Biochemist: The target is the DUF4123 domain-containing protein from Burkholderiales, and the binder is a small single-chain protein.

Target sequence: MTAQVEEYLNARQQQTAYPLRLYGLVDGLLYAEGVAGVSLSRSSCCIALFDGTADEALANAGPWLLDCSADRDGHMPALQRMGDSALGCIWIISSYAPEDLAAALRARLDVRMPNGTTALLRYYDARITDDITALLDPAQRAAFFAPVQDWLTQRDGELTRIYQTHGA

Starting binder sequence: MDDLSEETRNEDNLRVIAYPNSETDGYDAHIAIRKKDRNGKLRRLELDLRDITTEEEIDEAIEYLESRIER

A model of the two together, with the target as the first chain:
């Protein structure tokens, strides 16, 4: 059986002249709640985005980027289970290699409020990611999504498109 | 402008939890807002403020988020 997101990727790849990769993005705390008995471990395919940041001490409960194109750690079944739940998961389609996408996403975690306060942008929570990115003005939105071709959520089995690069 | 302490605000459309930052003398704050935008769509926003020292910083963040929802 081909997962709904894999069919989506195949269709996008047919429209795109360069290789595309599939990634999962999950909140580590919600993942632990939603997929009992499966834990995230750091590997070349499984990157804790808080590593190397001021939030490193919280990395296990923070955002994790999972390389699903290689899927060497076998994360696809757990991500699909998250997508079937009310908690959901995020799917990202990008031409970036895992390390490059992780660096780009890591750079997008902190935002400066108008009063100078640093805030964590919880774009990695599938339940609110659409609302969070709607806060951005058009220029900020274009900059935010620059590293990705598609940003999808899947909740209760429903795959929803949040962002798609126009084909040019 | 009031100095921060540990606090919780819990209202129908707003929840704020402020707690000591583990690395500094300041506080972190979790803010969750639910509010309808200009088109009547319910928006749910959650942000975490880092290393703040005043209630004013929380109130300014809430005001900013509400103004962005209403745009």
């Amino acid at each position: 059986m081909t997962a709904q997101v894999e069919e989506y990727l195949n269709a996008r790849q047919q429209q795109t002249a360069y290789p595309l990769r599939l990634y999962g993005l999950v909140d580590g705390l919600l993942y632990a709640e939603g997929v009992a008995g499966v834990s995230l471990s750091r590997s070349s395919c499984c990157i804790a985005l808080f590593d190397g940041t001021a939030d490193e001490a919280l990395a296990n409960a923070g955002p994790w980027l999972l390389d699903c194109s290689a899927d060497r750690d076998g994360h696809m079944p757990a991500l699909q289970r998250m997508g079937d739940s009310a908690l959901g998961c995020i799917w990202i389609i990008s031409s970036y290699a895992p390390e490059d996408l992780a660096a780009a996403l890591r750079a997008r975690l902190d935002v400066r409020m108008p009063n100078g306060t640093t805030a964590l942008l919880r774009y990695y929570d599938a339940r609110i990611t659409d609302d969070i990115t709607a806060l951005l003005d058009p220029a900020q939105r274009a900059a935010f999504f620059a590293p990705v071709q598609d940003w999808l959520t899947q909740r209760d089995g429903e795959l929803t498109r949040i962002y798609q690069t126009h084909g040019a | 402008m009031d100095d921060l302490s540990e606090e919780t605000r819990n209202e129908d459309n707003l929840r704020v939890i402020a707690y000591p930052n583990s690395e500094t003398d300041g506080y972190d704050a979790h803010i969750a807002i639910r509010k309808k935008d200009r088109n009547g769509k319910l928006r749910r926003l959650e942000l975490d403020l880092r290393d703040i020292t005043t209630e004013e910083e929380i109130d300014e963040a809430i005001e900013y988020l509400e103004s962005r929802i209403e745009r």

Every structure and binding effect discussed here is computed by a model, not measured in an experiment. The first candidate carries R43E and R44K on strand 4 and E60D on helix 1. How do you rate these mutations for binding?

Structural biologist: Harmful, most likely, and by a large margin. In the incumbent, the binder's Arg43 forms a salt bridge with target Asp131. Arg44 rests against Ile128, close to the like-charged Arg127, and its backbone hydrogen-bonds to Asp131. Glu60 hydrogen-bonds to Asn115. The candidate has no dependable predicted placement, so its new contacts can't be read. Glu43 would probably repel Asp131, but the three changes aren't separated. The start stays the incumbent.

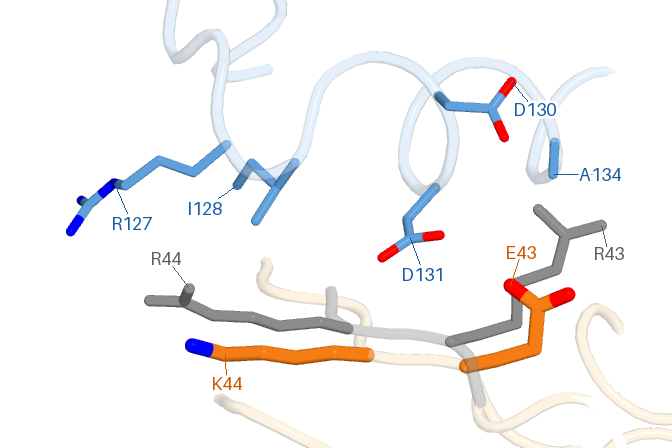
Close-up of R43E and R44K near target residues Arg127, Ile128, Asp130, Asp131 and Ala134, with old side chains gray, new ones orange and the target blue. Here and below, any dashes link polar atoms that lie close in one sampled model; only those that persist from model to model count as bonds in the text.

Biochemist: Next come D25G and R38K, both in loops, with R68L on helix 1. Is this a stronger binder than the incumbent?

Structural biologist: No, weaker, by prediction. Positions 25 and 38 have no steady target contact before or after. Arg68's side chain hydrogen-bonds to the backbone of target Leu135 and rests against that residue; Leu68 only grazes it. That lost contact may contribute. The incumbent is unchanged.

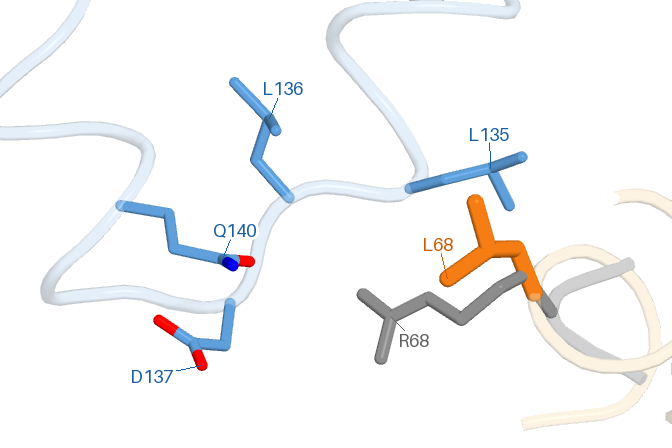
Close-up of R68L with target residues Leu135, Leu136, Asp137 and Gln140.

Biochemist: Compare the incumbent with a candidate carrying R44G and L47I on strand 4, plus R68L. Which is predicted to bind more tightly?

Structural biologist: The incumbent does. Arg44 and Arg68 have the contacts already described, and Leu47 rests against target Met113. The candidate's placement is too uncertain to show what replaces them. Gly44 has no side chain to cover Ile128, a plausible but unisolated cost. Nothing is carried forward.

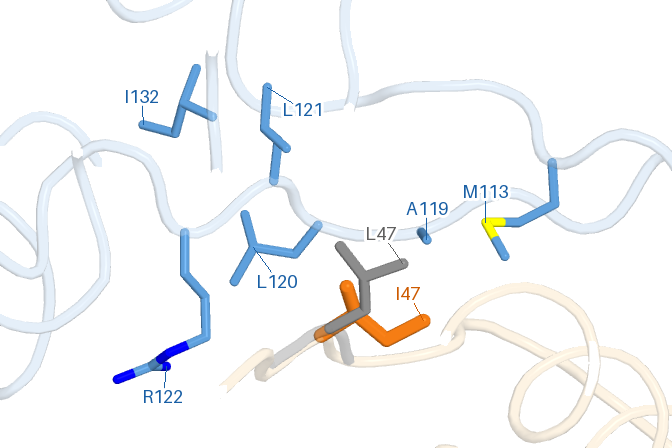
Close-up of L47I with target residues Met113, Ala119, Leu120, Leu121, Arg122 and Ile132.

Biochemist: Does pairing E23R, in a loop, with E57Q, on helix 1, impair binding?

Structural biologist: No, it is predicted to improve binding. Glu23 has no steady contact, whereas Arg23 rests against target Ala54 and forms a salt bridge with Asp55. Glu57 hydrogen-bonds to Thr117; Gln57 makes only light contact with Thr117 and Asn115. The new opposite-charge pairing at 23 probably helps, though the mutations weren't tested apart. Both are carried forward in the new incumbent.

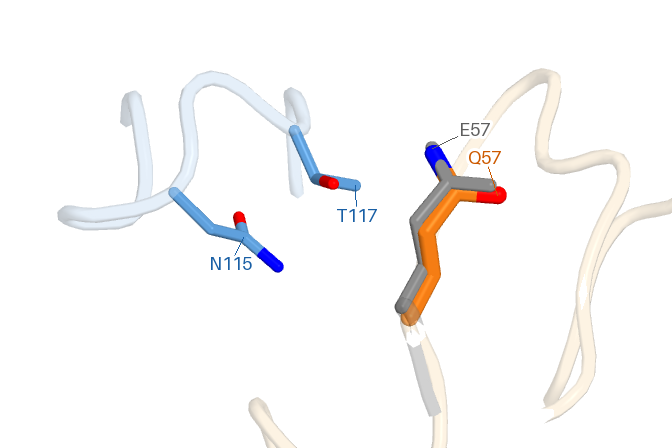
Close-up of E57Q with target residues Asn115 and Thr117.

Biochemist: On that incumbent, how do you rate E46Q on strand 4 with E60R on helix 1?

Structural biologist: Harmful, most likely, and strongly so. Glu46 lies against target Ile128, near the like-charged Asp125; Gln46 keeps the Ile128 contact. Arg60 merely brushes Asn115, losing Glu60's hydrogen bond. Elsewhere, Arg50 gains contact with Asp110 while Leu45 loses Ile132. The lost hydrogen bond may matter, but the pair leaves the cause open. The incumbent stands.

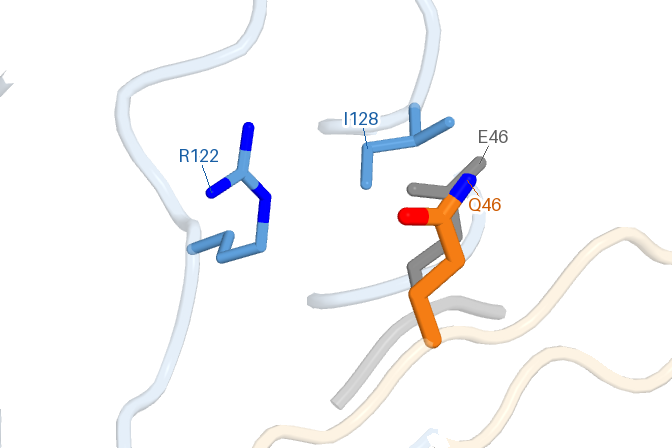
Close-up of E46Q with target residues Arg122 and Ile128.

Biochemist: E46Q returns with D48T, also on strand 4, and R68L. Is this a stronger binder?

Structural biologist: No, equivalent by prediction. Gln46 again keeps Ile128. Thr48 retains Asp48's backbone pairing and contact with target Leu120, but not its salt bridge with Arg122. Leu68 still rests against Leu135 without the hydrogen bond. The preserved contacts may be enough to hold binding level. The incumbent is kept.

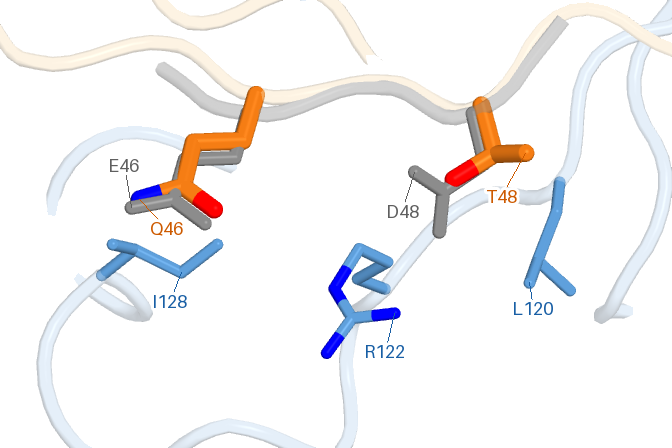
Close-up of E46Q and D48T with target residues Leu120, Arg122 and Ile128.

Biochemist: Now L45Y and I52N on strand 4, with E60Q on helix 1. Which is predicted to bind more tightly, this or the incumbent?

Structural biologist: The incumbent, by a wide margin. Leu45 rests against target Asp131, Ile132 and Leu135, Ile52 touches Thr117 lightly, and Glu60 hydrogen-bonds to Asn115. The candidate has no reliable placement. Tyr45 may be too bulky for Leu45's site, but the trial can't single it out. No mutation is adopted.

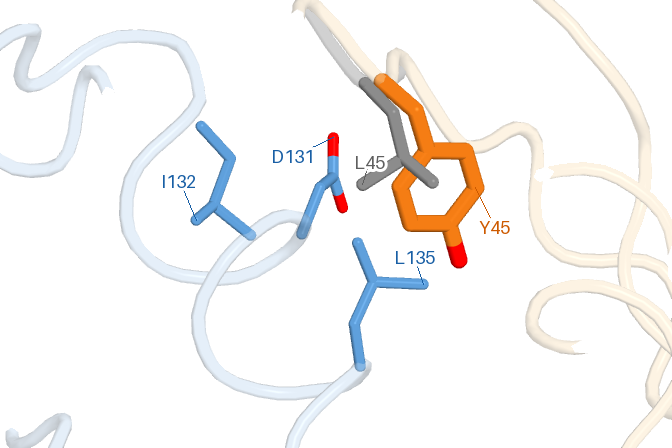
Close-up of L45Y with target residues Asp131, Ile132 and Leu135.

Biochemist: Does H30N on strand 3, together with R43I on strand 4, impair binding?

Structural biologist: No; predicted binding is left intact. Asn30 gains a faint touch on target Arg122. Ile43 still rests against Asp131 but loses Arg43's salt bridge. Glu46 shifts from Ile128 to Arg122, and Leu47 loses Met113. The new proximity of opposite charges at Glu46 and Arg122 may offset some loss. The incumbent remains.

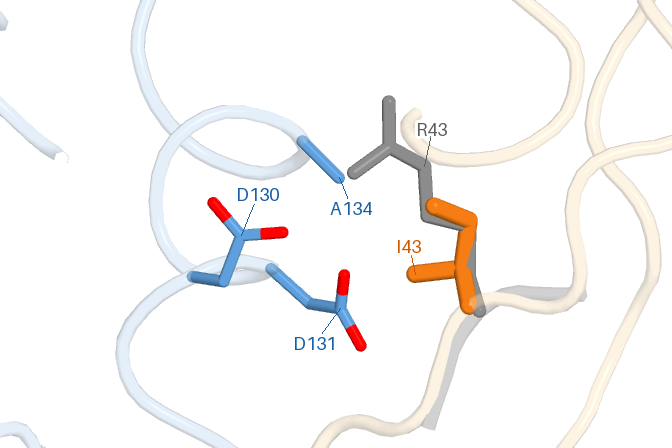
Close-up of R43I with target residues Asp130, Asp131 and Ala134.

Biochemist: How do you rate R23Q in the loop with R43L and L45M on strand 4?

Structural biologist: Harmful, most likely, with a large predicted loss. Gln23 has no steady contact, so Arg23's salt bridge with target Asp55 disappears. Leu43 loses Asp131 and only skims Ala134. Met45 keeps Asp131 and Leu135, trading Ile132 for Ala134. Gln57 gains a hydrogen bond to Thr117. Losing two charge pairings is a likely contributor. The incumbent is retained.

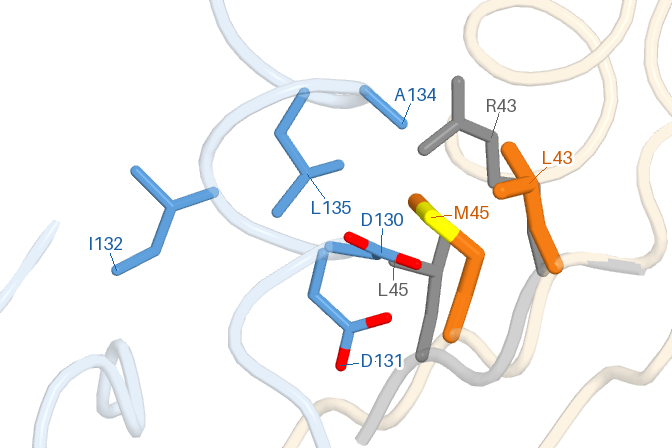
Close-up of R43L and L45M with target residues Asp130, Asp131, Ile132, Ala134 and Leu135.

Biochemist: Is a candidate with H30W on strand 3 and E46Y on strand 4 a stronger binder?

Structural biologist: No, weaker, by prediction. Trp30 finds no steady contact, as with His30. Tyr46 keeps target Ile128 and removes the like charge near Asp125. Arg68 gains a hydrogen bond to Gln140, but Arg23 loses its salt bridge with Asp55. That last loss may contribute. The incumbent holds.

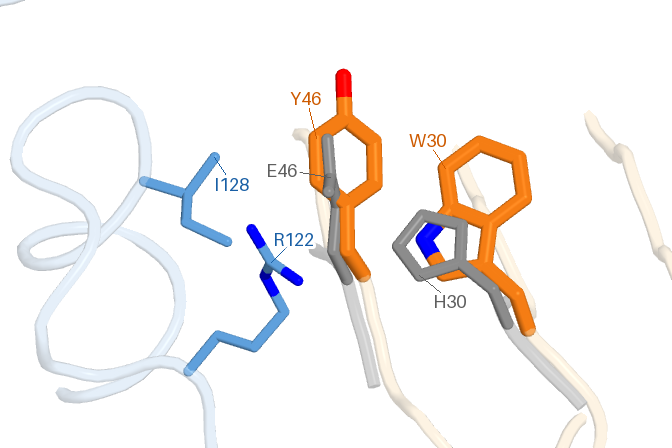
Close-up of H30W and E46Y with target residues Arg122 and Ile128.

Biochemist: Compare the incumbent with R43Y and R44A on strand 4 plus Y64V on helix 1. Which is predicted to bind more tightly?

Structural biologist: The incumbent, by far. Tyr64 rests against target Met113 and Pro114, while Arg43 and Arg44 engage the Asp131 region. The candidate's position is not predicted with confidence. Val64 is smaller and lacks an aromatic ring, so it may cover Met113 and Pro114 poorly; the other two changes could also be responsible. None is carried forward.

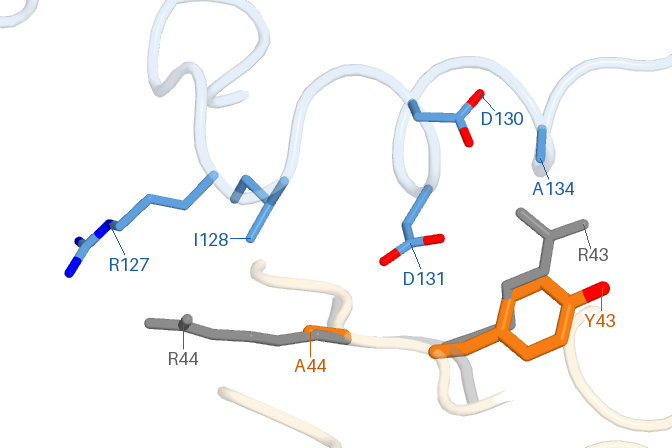
Close-up of R43Y and R44A, laid onto the earlier design's pose, with target residues Arg127, Ile128, Asp130, Asp131 and Ala134.

Biochemist: Do D2E in a loop, L45V and D48T on strand 4 impair binding when combined?

Structural biologist: No, they are predicted to improve it. Position 2 has no steady contact either way. Val45 keeps target Asp131 and Leu135 but leaves Ile132. Thr48 keeps Leu120 and its backbone pairing while losing the Arg122 salt bridge. Ile52 and Gln57 gain contact with Thr117; Leu49 loses it, and Leu47 loses Met113. These exchanges don't clearly explain the gain. All three mutations join the new incumbent.

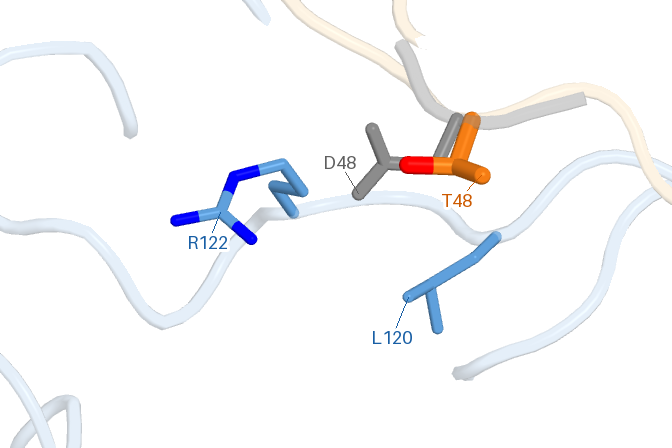
Close-up of D48T with target residues Leu120 and Arg122.

Biochemist: From there, how do you rate R50Q on strand 4 with Y64M on helix 1?

Structural biologist: Harmful, most likely. Arg50 forms salt bridges with target Asp55 and Asp110. Gln50 keeps a hydrogen bond to Asp55 and the backbone pairing with Thr118, but loses Asp110. Met64 retains Met113 and Pro114. Leu49 gains Thr117, while Ile52 and Gln57 lose it. Removing Arg50's positive charge is a plausible cause, not an isolated one. The incumbent stays.

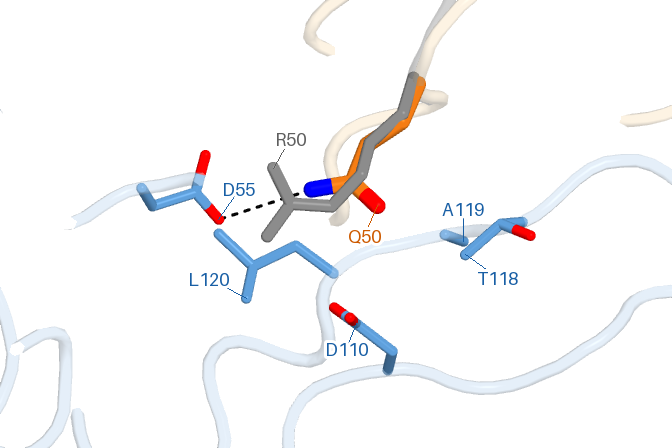
Close-up of R50Q with target residues Asp55, Asp110, Thr118, Ala119 and Leu120.

Biochemist: Is K35W and K36R on strand 3, with R44E on strand 4, a stronger combination?

Structural biologist: No, weaker, by prediction. Positions 35 and 36 have no steady contact throughout. Glu44 keeps its backbone hydrogen bond to target Asp131, gains Ile128 and removes the like charge near Arg127. Glu46 gains a salt bridge with Arg122, and Leu47 gains Met113 and Leu121. Against that, Lys41 loses its salt bridge with Asp130 and Ile52 loses Thr117. The lost Lys41 pairing may outweigh the gains. The incumbent survives.

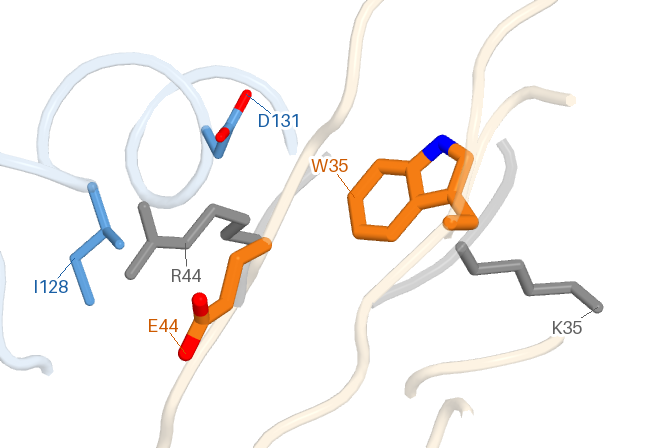
Close-up of K35W and R44E with target residues Ile128 and Asp131.

Biochemist: R44E appears again, with L42P on strand 4 and L65A on helix 1. Which is predicted to bind more tightly?

Structural biologist: The incumbent does. Pro42 loses a slight touch on target Asp131, Glu44 loses its backbone hydrogen bond there, and Ala65 keeps only Leu65's faint contact with Leu135. Lys41 again loses Asp130, and Val45 loses Leu135. Glu46 gains Arg122, Leu47 gains Leu135, and Glu60 rests against Asn115. The broken Lys41 pairing is again a possible factor. No change is kept.

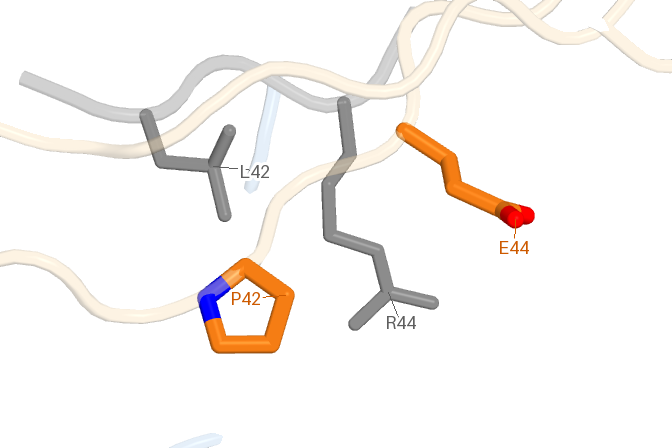
Close-up of L42P and R44E, with the old binder laid onto the new pose and no target residue near enough to be drawn.

Biochemist: Do the loop mutations E6G, S22L and D25G impair binding?

Structural biologist: No; predicted binding is left intact. None of these positions steadily touches the target before or after, which probably explains the small effect. Glu60 gains contact with target Asn115, and Glu46 moves away from Asp125. The incumbent is unchanged.

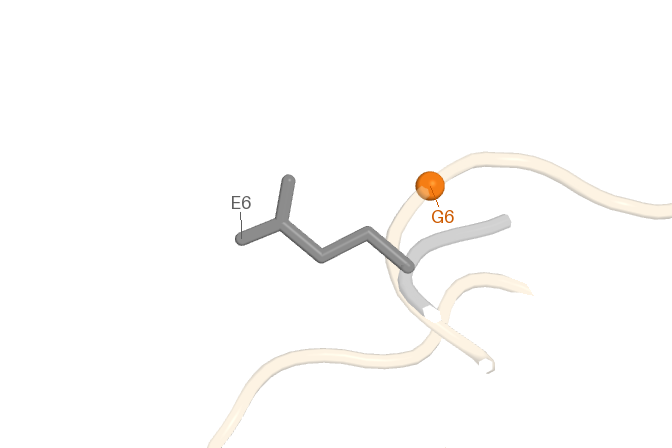
Close-up of E6G, with the old binder laid onto the new pose and no target residue near enough to be drawn.

Biochemist: How do you rate G26L in a loop, T48D on strand 4 and R68L on helix 1?

Structural biologist: Neutral, most likely. Leu26 makes no steady contact. Asp48 restores the salt bridge with target Arg122 and keeps the backbone pairing with Leu120, but its side chain no longer rests there. Leu68 keeps Leu135 without the hydrogen bond, and Arg23 gains Ala54. The gained and lost contacts may balance. The incumbent remains in place.

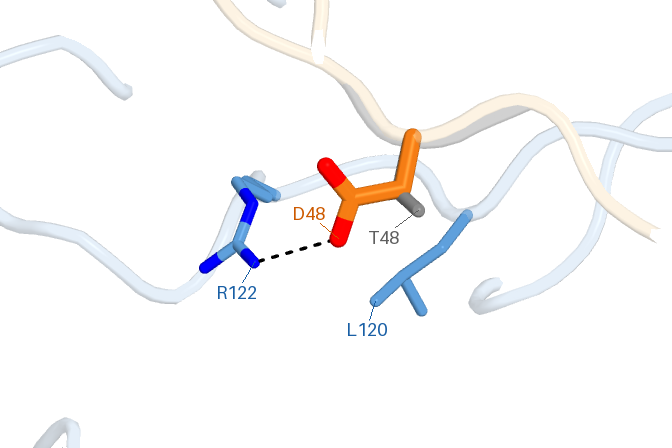
Close-up of T48D with target residues Leu120 and Arg122.

Biochemist: Is a candidate with R23Y in the loop, R50N on strand 4 and R71N in the terminal loop a stronger binder?

Structural biologist: No, much weaker, by prediction. Tyr23 only skims target Ala54 and Ala57, losing Asp55. Asn50 keeps its backbone pairing with Thr118 but loses Asp55 and Asp110. Asn71 loses Arg71's hydrogen bond to the backbone of Ala134. Removing positive charge opposite the two aspartates is a likely contributor. The incumbent is retained.

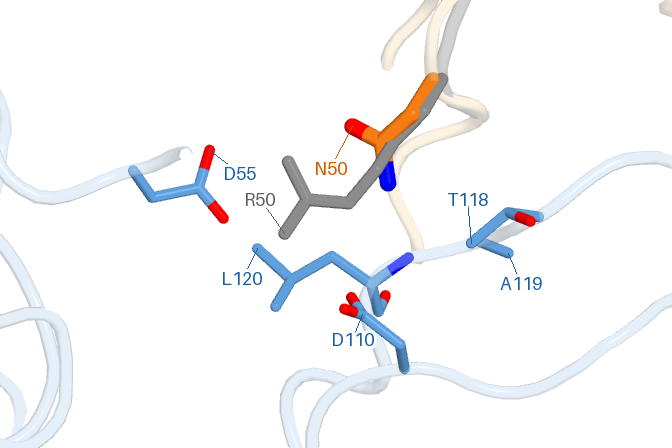
Close-up of R50N with target residues Asp55, Asp110, Thr118, Ala119 and Leu120.

Biochemist: Compare the incumbent with R43H and V45L on strand 4 plus L65V on helix 1. Which is predicted to bind more tightly?

Structural biologist: The incumbent. His43 replaces the salt bridge with a hydrogen bond to target Asp131. Leu45 keeps Val45's contacts with Asp131 and Leu135, and Val65 rests more firmly against Leu135. Glu60 gains Asn115, but Lys41 loses Asp130 and Leu47 loses Ala119. Weaker charge pairing may explain the drop. No mutation is adopted.

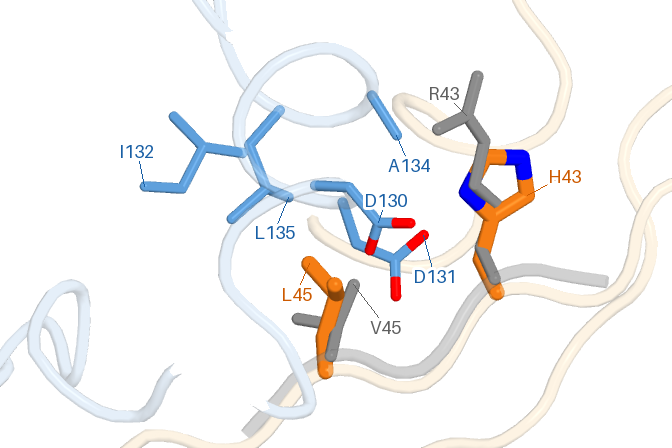
Close-up of R43H and V45L with target residues Asp130, Asp131, Ile132, Ala134 and Leu135.

Biochemist: Which design is the overall best, and how does it compare with the start?

Structural biologist: It is the incumbent carrying D2E, E23R, L45V, D48T and E57Q, predicted to bind far better than the start.

Final binder sequence: MEDLSEETRNEDNLRVIAYPNSRTDGYDAHIAIRKKDRNGKLRRVELTLRDITTEEQIDEAIEYLESRIER

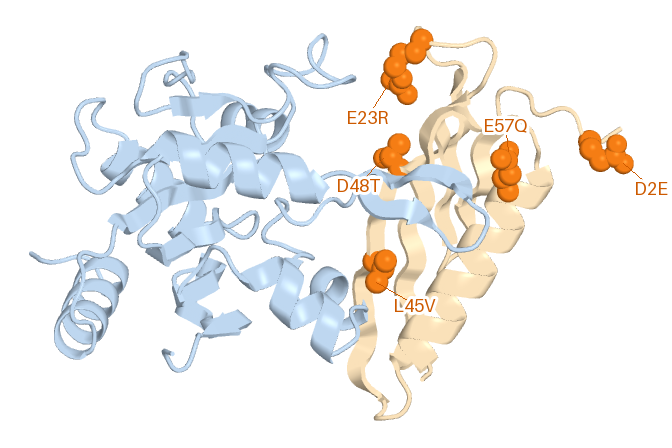
The whole final complex, with the target pale blue, the binder pale orange and the side chains that differ from the start shown as orange spheres.

Biochemist: What does this target want from a binder?

Structural biologist: The predictions favor positive charge facing its acidic patches. Arg23 and Arg50 meet Asp55, with Arg50 also reaching Asp110; Lys41 meets Asp130, and Arg43 meets Asp131. Replacing Arg23 or Arg50 always accompanies a loss, though never alone. Arg43 is less absolute, since Ile43 is tolerated alongside H30N.

At 45, a compact nonpolar side chain is favored: Val45 sits in the best design, while Tyr45 and Met45 appear in much weaker combinations. Position 48 accepts Thr or Asp, both of which keep the backbone pairing with Leu120. On the helix, keep Tyr64 against Met113 and Pro114, and Glu60 near Asn115; every replacement tried there sits in a weaker combination. Leu68 is sometimes tolerated when it stays against Leu135.

Avoid negative charge at 43, beside Asp131, and be wary of altering Arg44: every substitution there accompanies a loss, although its own contribution remains unresolved. Loop positions without target contact, such as 6, 22 and 25, look more permissive.